Interviewer: What surface of the target does this binder cover?

Designer: The target is a bacterial 6-phospho-beta-glucosidase, or a portion of one, and the binder is a nanobody. It starts out lying across hydrophobic strands, a neighbouring helix and an acidic loop. All structures and binding outcomes here are computational estimates, with nothing measured.

Interviewer: The target sequence is MSQKLKVVTIGGGSSYTPELLEGFIKRYHELPVSELWLVDVEGGKAKLDIIFDLCQRMIDNAGVPMKLYKTLDRREALKDADFVTTQLRVGQLPARELDERIH

The starting nanobody, numbered sequentially rather than by an antibody scheme, is QVQLQESGGGLVQAGGSLRLSCAGSGRTSSIYTMAWFRQAPGKEREFVSSIKLSNGRTVYRDSVKGRFTIARDNAANAVYLQMNSLKPEDTAVYYCAANDGFDFLLYWGQGTQVTVSS

Modelled complex:
């Protein structure tokens, strides 16, 4: 891929983020995401770090050329972003519903 | 709410050209990026091109780079896809998409059919 696509996920420290990432990996030939940024607030840092490590292992296992980033600085993440999505933290919502919203 | 309306699809011979248009209406002031996707029969939808509305930066799928040009019209809340040197492999329904910076959702148009005959 000669051009880079940057995608930013607001609320990236969510339990739903691994399923969202699985969707990006599965559909890599459809939307070849070069950079995926997981963004959260300071209060979500501990969970963001855990989710980041899990997601990094998923990317490594899948072998796609997607770089994963995490940050608490929304401005840094949004700079030159091509697409932005959000992950709402609502109780027990099924991850399938979040995936359908992206489409 | 953002509403998107595509136009400009049709039947064209290989080597020919088409220009697709996408007009945005409703709450368009916070749209961050507009993009084109396409879906051929029996295949999953795929990214074609995008343009960031704030600075005009473009991205193209490798297979269309040099043949397709995405452009924005600052006054009309519209984007265009100029498709040159069309190939039968470009046959698909083309969808306009808009990523809203307020709610961070991706909004879709209804699609326009492009058919390239050999």
């Amino acid at each position: 891929m000669s051009q880079k696509l940057k995608v930013v996920t607001i609320g990236g420290g969510s339990s739903y983020t691994p399923e969202l990432l699985e969707g990006f990996i599965k559909r890599y030939h459809e939307l070849p995401v070069s950079e995926l940024w997981l963004v959260d607030v300071e209060g979500g840092k501990a969970k963001l770090d855990i989710i980041f490590d899990l997601c990094q292992r998923m990317i490594d296992n899948a072998g796609v050329p997607m770089k994963l980033y995490k940050t608490l600085d929304r401005r840094e993440a949004l700079k030159d972003a091509d697409f932005v999505t959000t992950q709402l933290r609502v109780g027990q919502l099924p991850a399938r519903e979040l995936d359908e919203r992206i489409h | 709410q953002v509403q998107l309306q595509e136009s400009g699809g049709g039947l064209v011979q290989a080597g020919g050209s088409l220009r697709l248009s996408c007009a945005g209406s409703g709450r368009t002031s916070s749209i961050y990026t507009m993009a084109w996707f396409r879906q051929a029969p029996g295949k999953e939808r795929e990214f074609v091109s995008s343009i960031k509305l704030s600075n005009g930066r473009t991205v193209y799928r490798d297979s269309v780079k040099g043949r397709f040009t995405i452009a924005r019209d600052n006054a009309a809340n519209a984007v265009y896809l100029q498709m040159n040197s069309l190939k039968p492999e470009d046959t698909a329904v083309y969808y306009c998409a808009a990523n809203d910076g307020f709610d961070f959702l991706l909004y879709w148009g209804q699609g326009t059919q492009v058919t390239v005959s050999s």

What does N99L/L106N do in the binder's CDR3?

Designer: N99 touches target F83 and V84 and hydrogen-bonds to the V84 backbone, while L106 rests against F83. Predicted affinity falls sharply, and the model cannot place the mutant reliably. Leucine cannot make a side-chain hydrogen bond and asparagine is less hydrophobic, so either swap could be responsible.

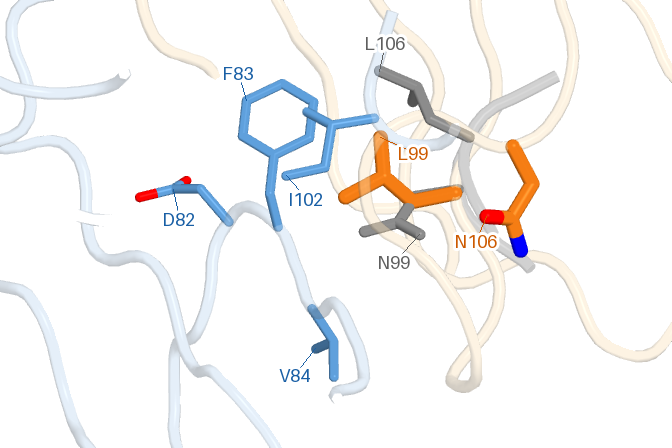
N99L/L106N laid onto the earlier pose near target D82, F83 and V84, with old side chains gray, new ones orange and target residues blue. These views use one predicted model apiece and draw its polar contacts as dashes; a bond that most other predictions lack is treated as absent in the text.

Interviewer: And N99D on the starting design?

Designer: This replaces the same asparagine, bonded to the target's V84 backbone, with its acidic counterpart. It is predicted to boost binding greatly and becomes the running best. D99 keeps that bond and the F83 contact. The pose shifts, and binder Y32 moves its hydrogen bond from the backbone of target L78 to that of A81. The gain may come from this repositioning.

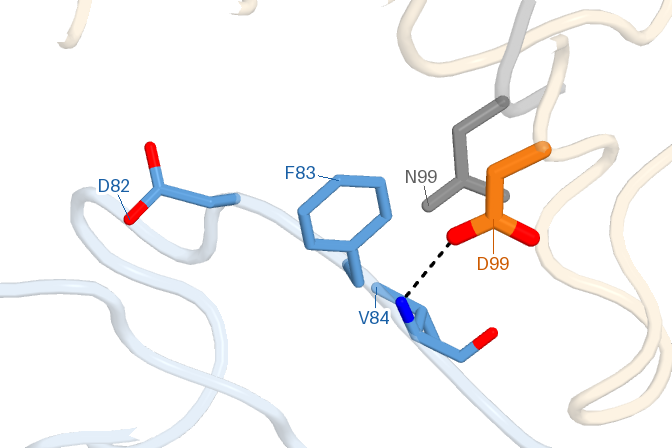
N99D beside target D82, F83 and V84.

Interviewer: What about R57V, in CDR2?

Designer: Binder R57 forms a salt bridge with target D82, touches D80 and hydrogen-bonds to the K4 backbone. The swap is predicted to destabilize the complex severely, and no dependable pose emerges. Valine has neither the reach nor the charge that this acidic loop seems to need.

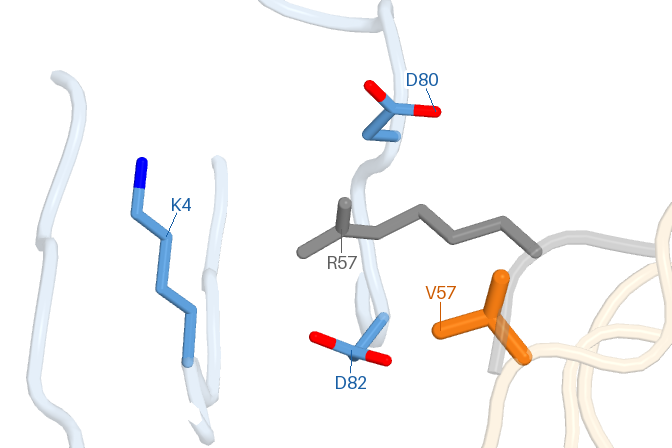
R57V with target K4, D80 and D82.

Interviewer: How does S50K fare, also in CDR2?

Designer: Binder S50 only grazes target D82 and F83. The mutant is much less likely to bind, by the model. K50 does gain a salt bridge with D82, but binder Y32 loses its hydrogen bond to target A81 and its contact with D82. The long lysine may disturb the fit around a spot that suits something small.

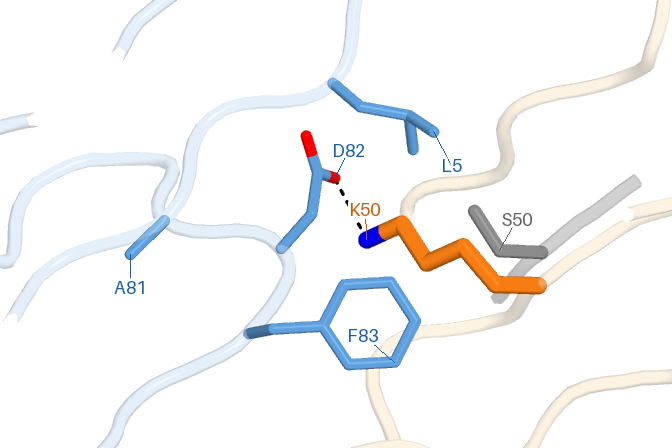
S50K among target L5, A81, D82 and F83.

Interviewer: What happens with Y32F/L106Y?

Designer: Y32, in CDR1, touches target A81, D82 and V84, with that bond to the A81 backbone, and binder L106 lies against target F83. Predicted affinity rises, so both swaps join N99D in the running best. F32 rests on target V84, Y106 reaches target R101, and binder F102 gains a hydrogen bond from its backbone to target T85. The Y32 hydroxyl appears dispensable, though neither swap can be credited alone.

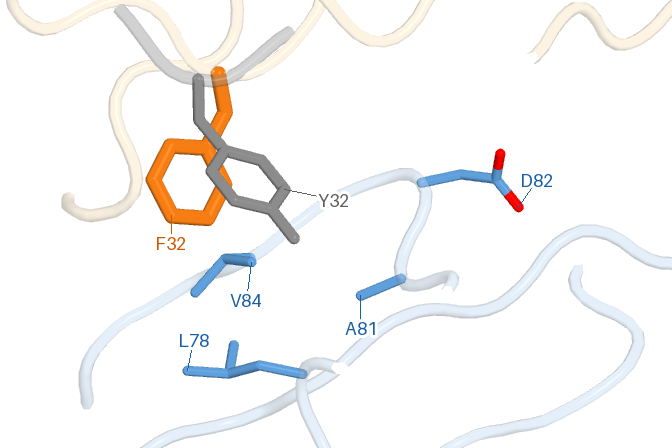
Y32F with target L78, A81, D82 and V84.

Interviewer: Suppose D99N now restores the original residue.

Designer: Binder D99 touches target F83 and bonds to the V84 backbone. The reversal is predicted to be deleterious, so aspartate stays. N99 makes the same contacts, but binder G101 loses its backbone pairing with target T86, and R57 its bond to target K4. In this setting, the difference seems to lie in how the surrounding loops settle.

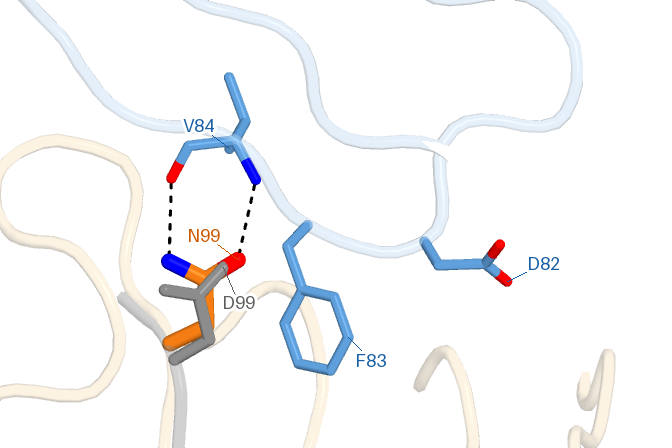
D99N next to target D82, F83 and V84.

Interviewer: What about F102Y, in CDR3?

Designer: The backbone of binder F102 hydrogen-bonds to target T85 and T86, and its ring touches target R96. The swap is predicted to be neutral and is not kept. Y102 preserves the bonds while its ring meets target P94 instead, suggesting that the main chain matters more than the ring's partner.

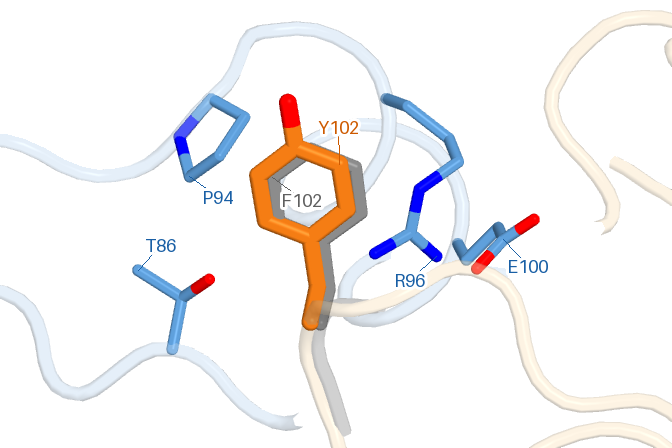
F102Y near target T86, P94, R96 and E100.

Interviewer: And R27K/L105V/Y106F together?

Designer: The binder's R27, in CDR1, brushes target E100. In CDR3, L105 touches target F83 and Y106 touches target R101. The combination is predicted to diminish binding. K27 and V105 have no lasting contacts, F106 turns to F83, and binder F102 loses its bonds to target T85 and T86. That loss may explain the decline, but it cannot be traced to one swap.

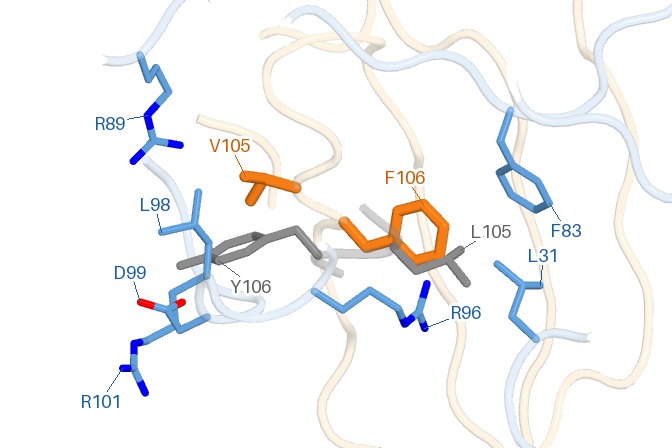
Y106F and L105V, with target residues including L31, F83 and R101.

Interviewer: What does F102L do?

Designer: It removes the binder ring that touches target R96, at the position whose backbone bonds to target T85 and T86. Predicted affinity is essentially unchanged, and the running best stands. L102 keeps the bonds without the R96 contact, so an aromatic side chain looks unnecessary here.

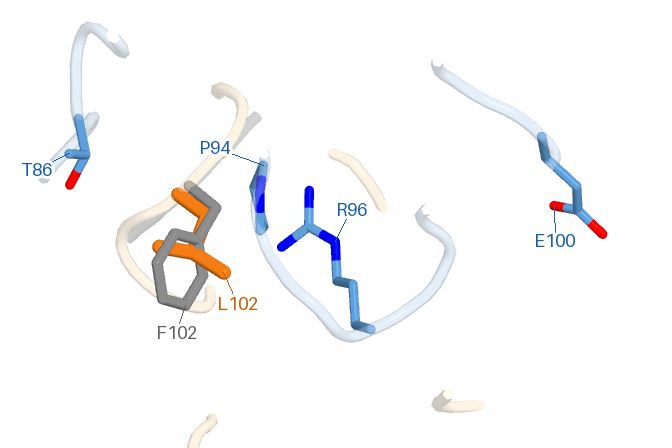
F102L near target T86, P94, R96 and E100.

Interviewer: How about L105F?

Designer: Binder L105 sits against target F83. With phenylalanine there, predicted affinity falls. F105 still touches F83, but binder A35 loses contact with it, and binder F104 loses target T85. The larger ring may nudge its neighbours out of place.

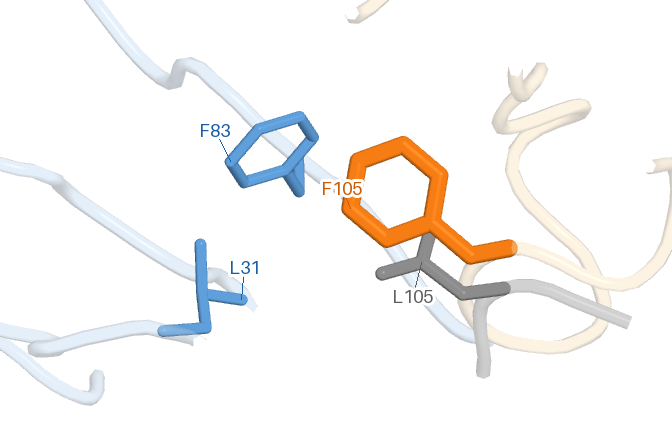
L105F beside target L31 and F83.

Interviewer: And G101D, in the same loop?

Designer: Binder G101 uses its backbone to hydrogen-bond with target T86, including a pairing of main chains. The swap is predicted to be strongly deleterious. D101 loses those bonds and merely skims target V84. Glycine probably allows a close approach or a backbone shape that aspartate cannot match.

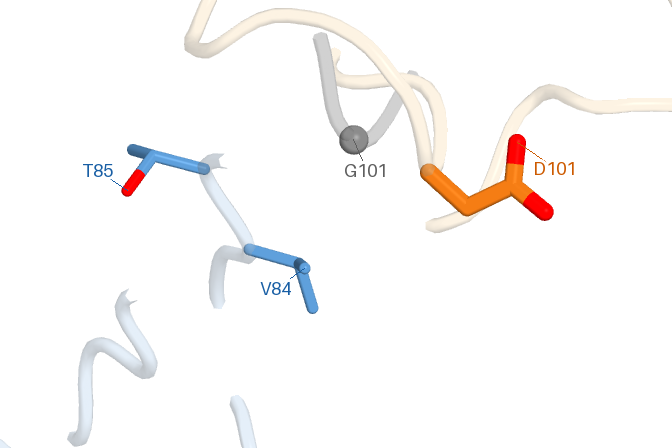
G101D with target V84 and T85.

Interviewer: What does the model make of R57L?

Designer: In the running best, binder R57 bonds to the target's K4 backbone and forms a salt bridge with D82. Leucine is predicted to diminish binding greatly. L57 touches target D80 but replaces neither polar interaction. As with valine, hydrophobic contact seems a poor substitute for arginine's charge and hydrogen bonds.

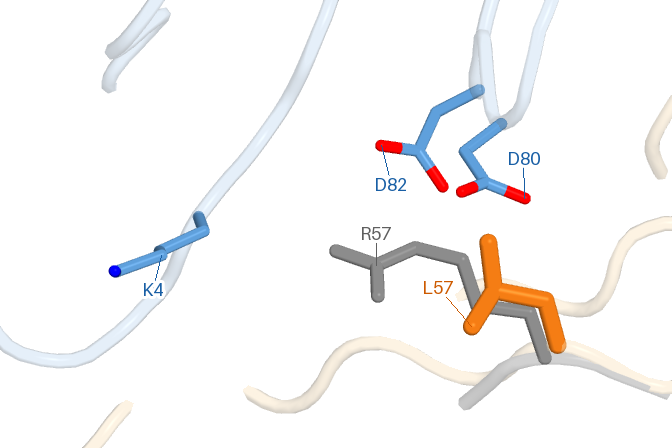
R57L with target K4, D80 and D82.

Interviewer: What about K52V/D99N/Y106N?

Designer: K52, in CDR2, touches target A81 and bonds to its backbone. Binder D99 contacts target F83 and the V84 backbone, and Y106 touches target R101. Together the swaps are predicted to stabilize the complex, and this mutant becomes the running best. V52 rests on target D82, N99 keeps the aspartate's contacts, and N106 has no regular partner. Binder R57 gives up target K4 but adds a salt bridge and a hydrogen bond to D80, perhaps because the nearby lysine is gone. D99N alone was unfavorable, so its effect is either outweighed or dependent on context.

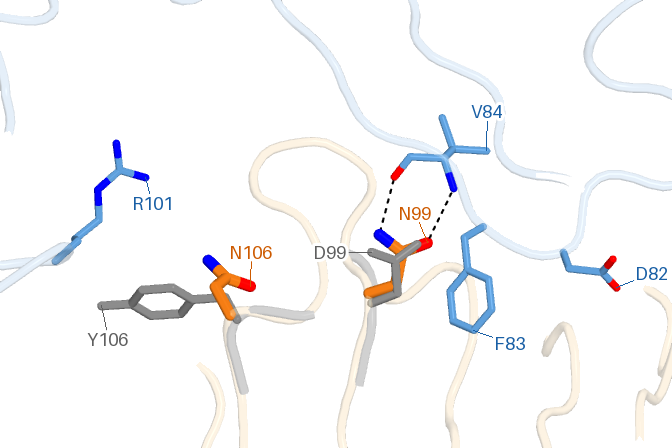
D99N and Y106N with target D82, F83, V84 and R101.

Interviewer: And T58G/V59L, in CDR2?

Designer: Binder T58 bonds to target Q3 through its backbone, and V59 touches the same residue. Predicted affinity holds about level, so neither swap is carried forward. G58 only grazes Q3, while L59 spreads across target M1, Q3, L5 and D82. The extra packing may offset the lost bond, or neither may matter much.

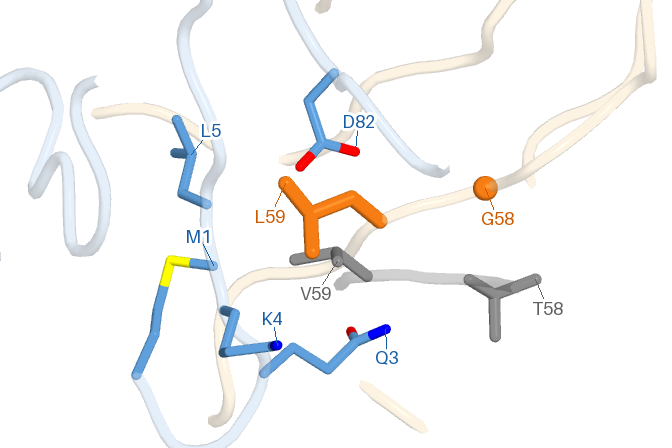
V59L and T58G among target M1, Q3, K4, L5 and D82.

Interviewer: What comes of F102V/L105R?

Designer: Binder F102 supplies backbone bonds to target T85 and T86, and L105 lies against target F83. By the model, this mutant is far less likely to bind. V102 loses its hold, R105 only brushes target P94, and binder R57 loses its salt bridge to target D80. A charge in place of leucine may dislodge CDR3 from the hydrophobic patch, though valine could contribute too.

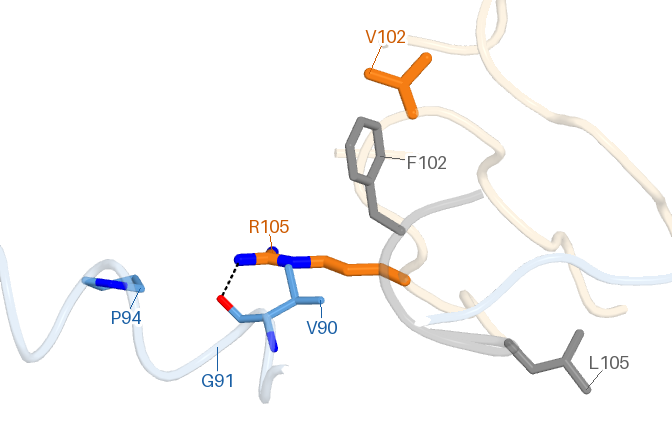
F102V/L105R near target V90, G91 and P94, with the old binder laid onto the new pose.

Interviewer: How does T33K/N99H/F102Y fare?

Designer: T33, in CDR1, bonds to the target's D82 backbone, binder N99 bonds to the V84 backbone, and both touch target F83. Binder F102 holds target T85 and T86. Predicted affinity falls steeply, and the model finds no trustworthy arrangement. Since F102Y was neutral earlier, suspicion rests on the larger side chains at 33 and 99.

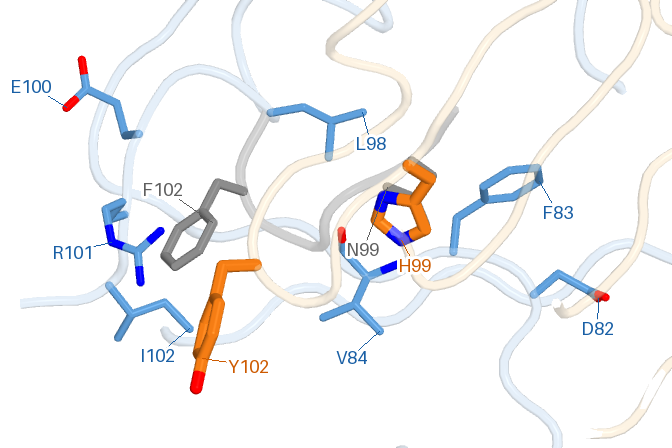
F102Y and N99H, with target residues including D82, F83, V84 and R101.

Interviewer: What about S50Y/R57G?

Designer: Binder S50 lightly contacts target F83, while R57 now forms salt bridges with target D80 and D82. The pair is predicted to destabilize the complex greatly, leaving its geometry uncertain. Removing the arginine could be enough, given the valine and leucine results, and tyrosine may also crowd position 50.

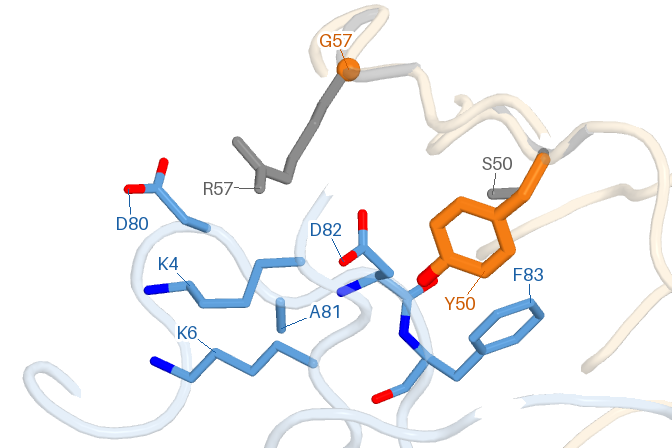
R57G/S50Y laid onto the earlier pose, with target residues including D80, D82 and F83.

Interviewer: And T33N/N99F?

Designer: These binder positions flank target F83 and hydrogen-bond to the backbone on either side, at D82 and V84. A large drop in affinity is predicted, with no credible pose. Phenylalanine cannot supply the side-chain bond at 99, and asparagine may fit differently at 33, but their effects cannot be separated.

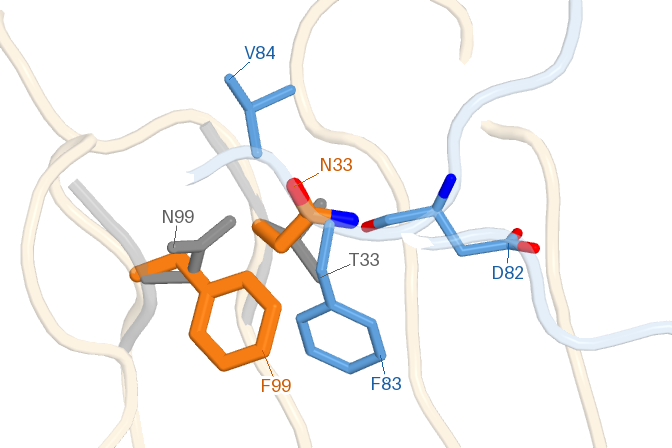
N99F/T33N laid onto the earlier pose beside target D82, F83 and V84.

Interviewer: What does F102I/D103G do?

Designer: Binder F102 has its backbone bonds to target T85 and T86, whereas its neighbour D103 makes no persistent contact. The pair is predicted to be neutral and is not adopted. I102 retains the bonds, and G103 just skims target V84 and T85. Isoleucine branches like valine, so branching alone is unlikely to explain the F102V/L105R result.

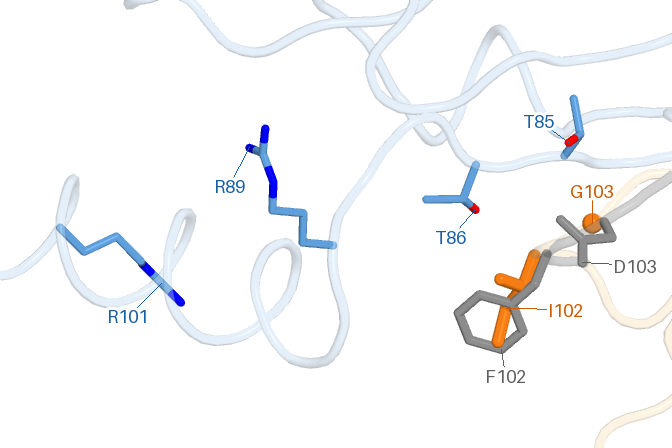
F102I/D103G near target T85, T86, R89 and R101.

Interviewer: Which design comes out best overall?

Designer: The one reached with K52V/D99N/Y106N. Relative to the start it carries Y32F/K52V/L106N, with position 99 back at asparagine. Its interface is modelled with confidence, and its predicted affinity is far higher than the starting design's.

Its sequence is QVQLQESGGGLVQAGGSLRLSCAGSGRTSSIFTMAWFRQAPGKEREFVSSIVLSNGRTVYRDSVKGRFTIARDNAANAVYLQMNSLKPEDTAVYYCAANDGFDFLNYWGQGTQVTVSS

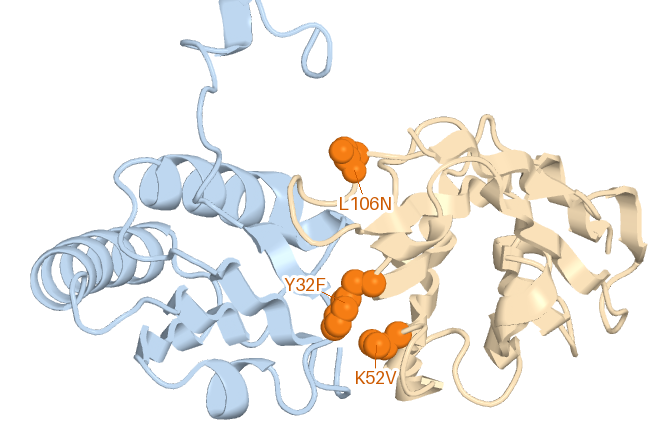
The whole final complex, with the target pale blue, the binder pale orange and side chains that differ from the start as orange spheres.

Interviewer: So what does this target want from a binder?

Designer: The predictions favor hydrophobic cover around target F83, with hydrogen bonds along the backbone from D80 to T86. Binder F32, A35, F104 and L105 supply that cover, while framework F37 and F47 lie against target L31. They favor arginine at binder 57 facing target D80 and D82, and small polar residues bonding to the target backbone: threonine at 33, and asparagine or aspartate at 99, depending on context. Glycine at 101 and the backbone of 102 pair with target T86. The side chain at 102 is freer, accepting phenylalanine, tyrosine, leucine or, alongside D103G, isoleucine.

The predictions disfavor removing R57, putting aspartate at 101 or enlarging S50, even for a new salt bridge. Every replacement of L105 lowers predicted affinity, as does every mutant with leucine, histidine or phenylalanine at 99, although most of these include other swaps.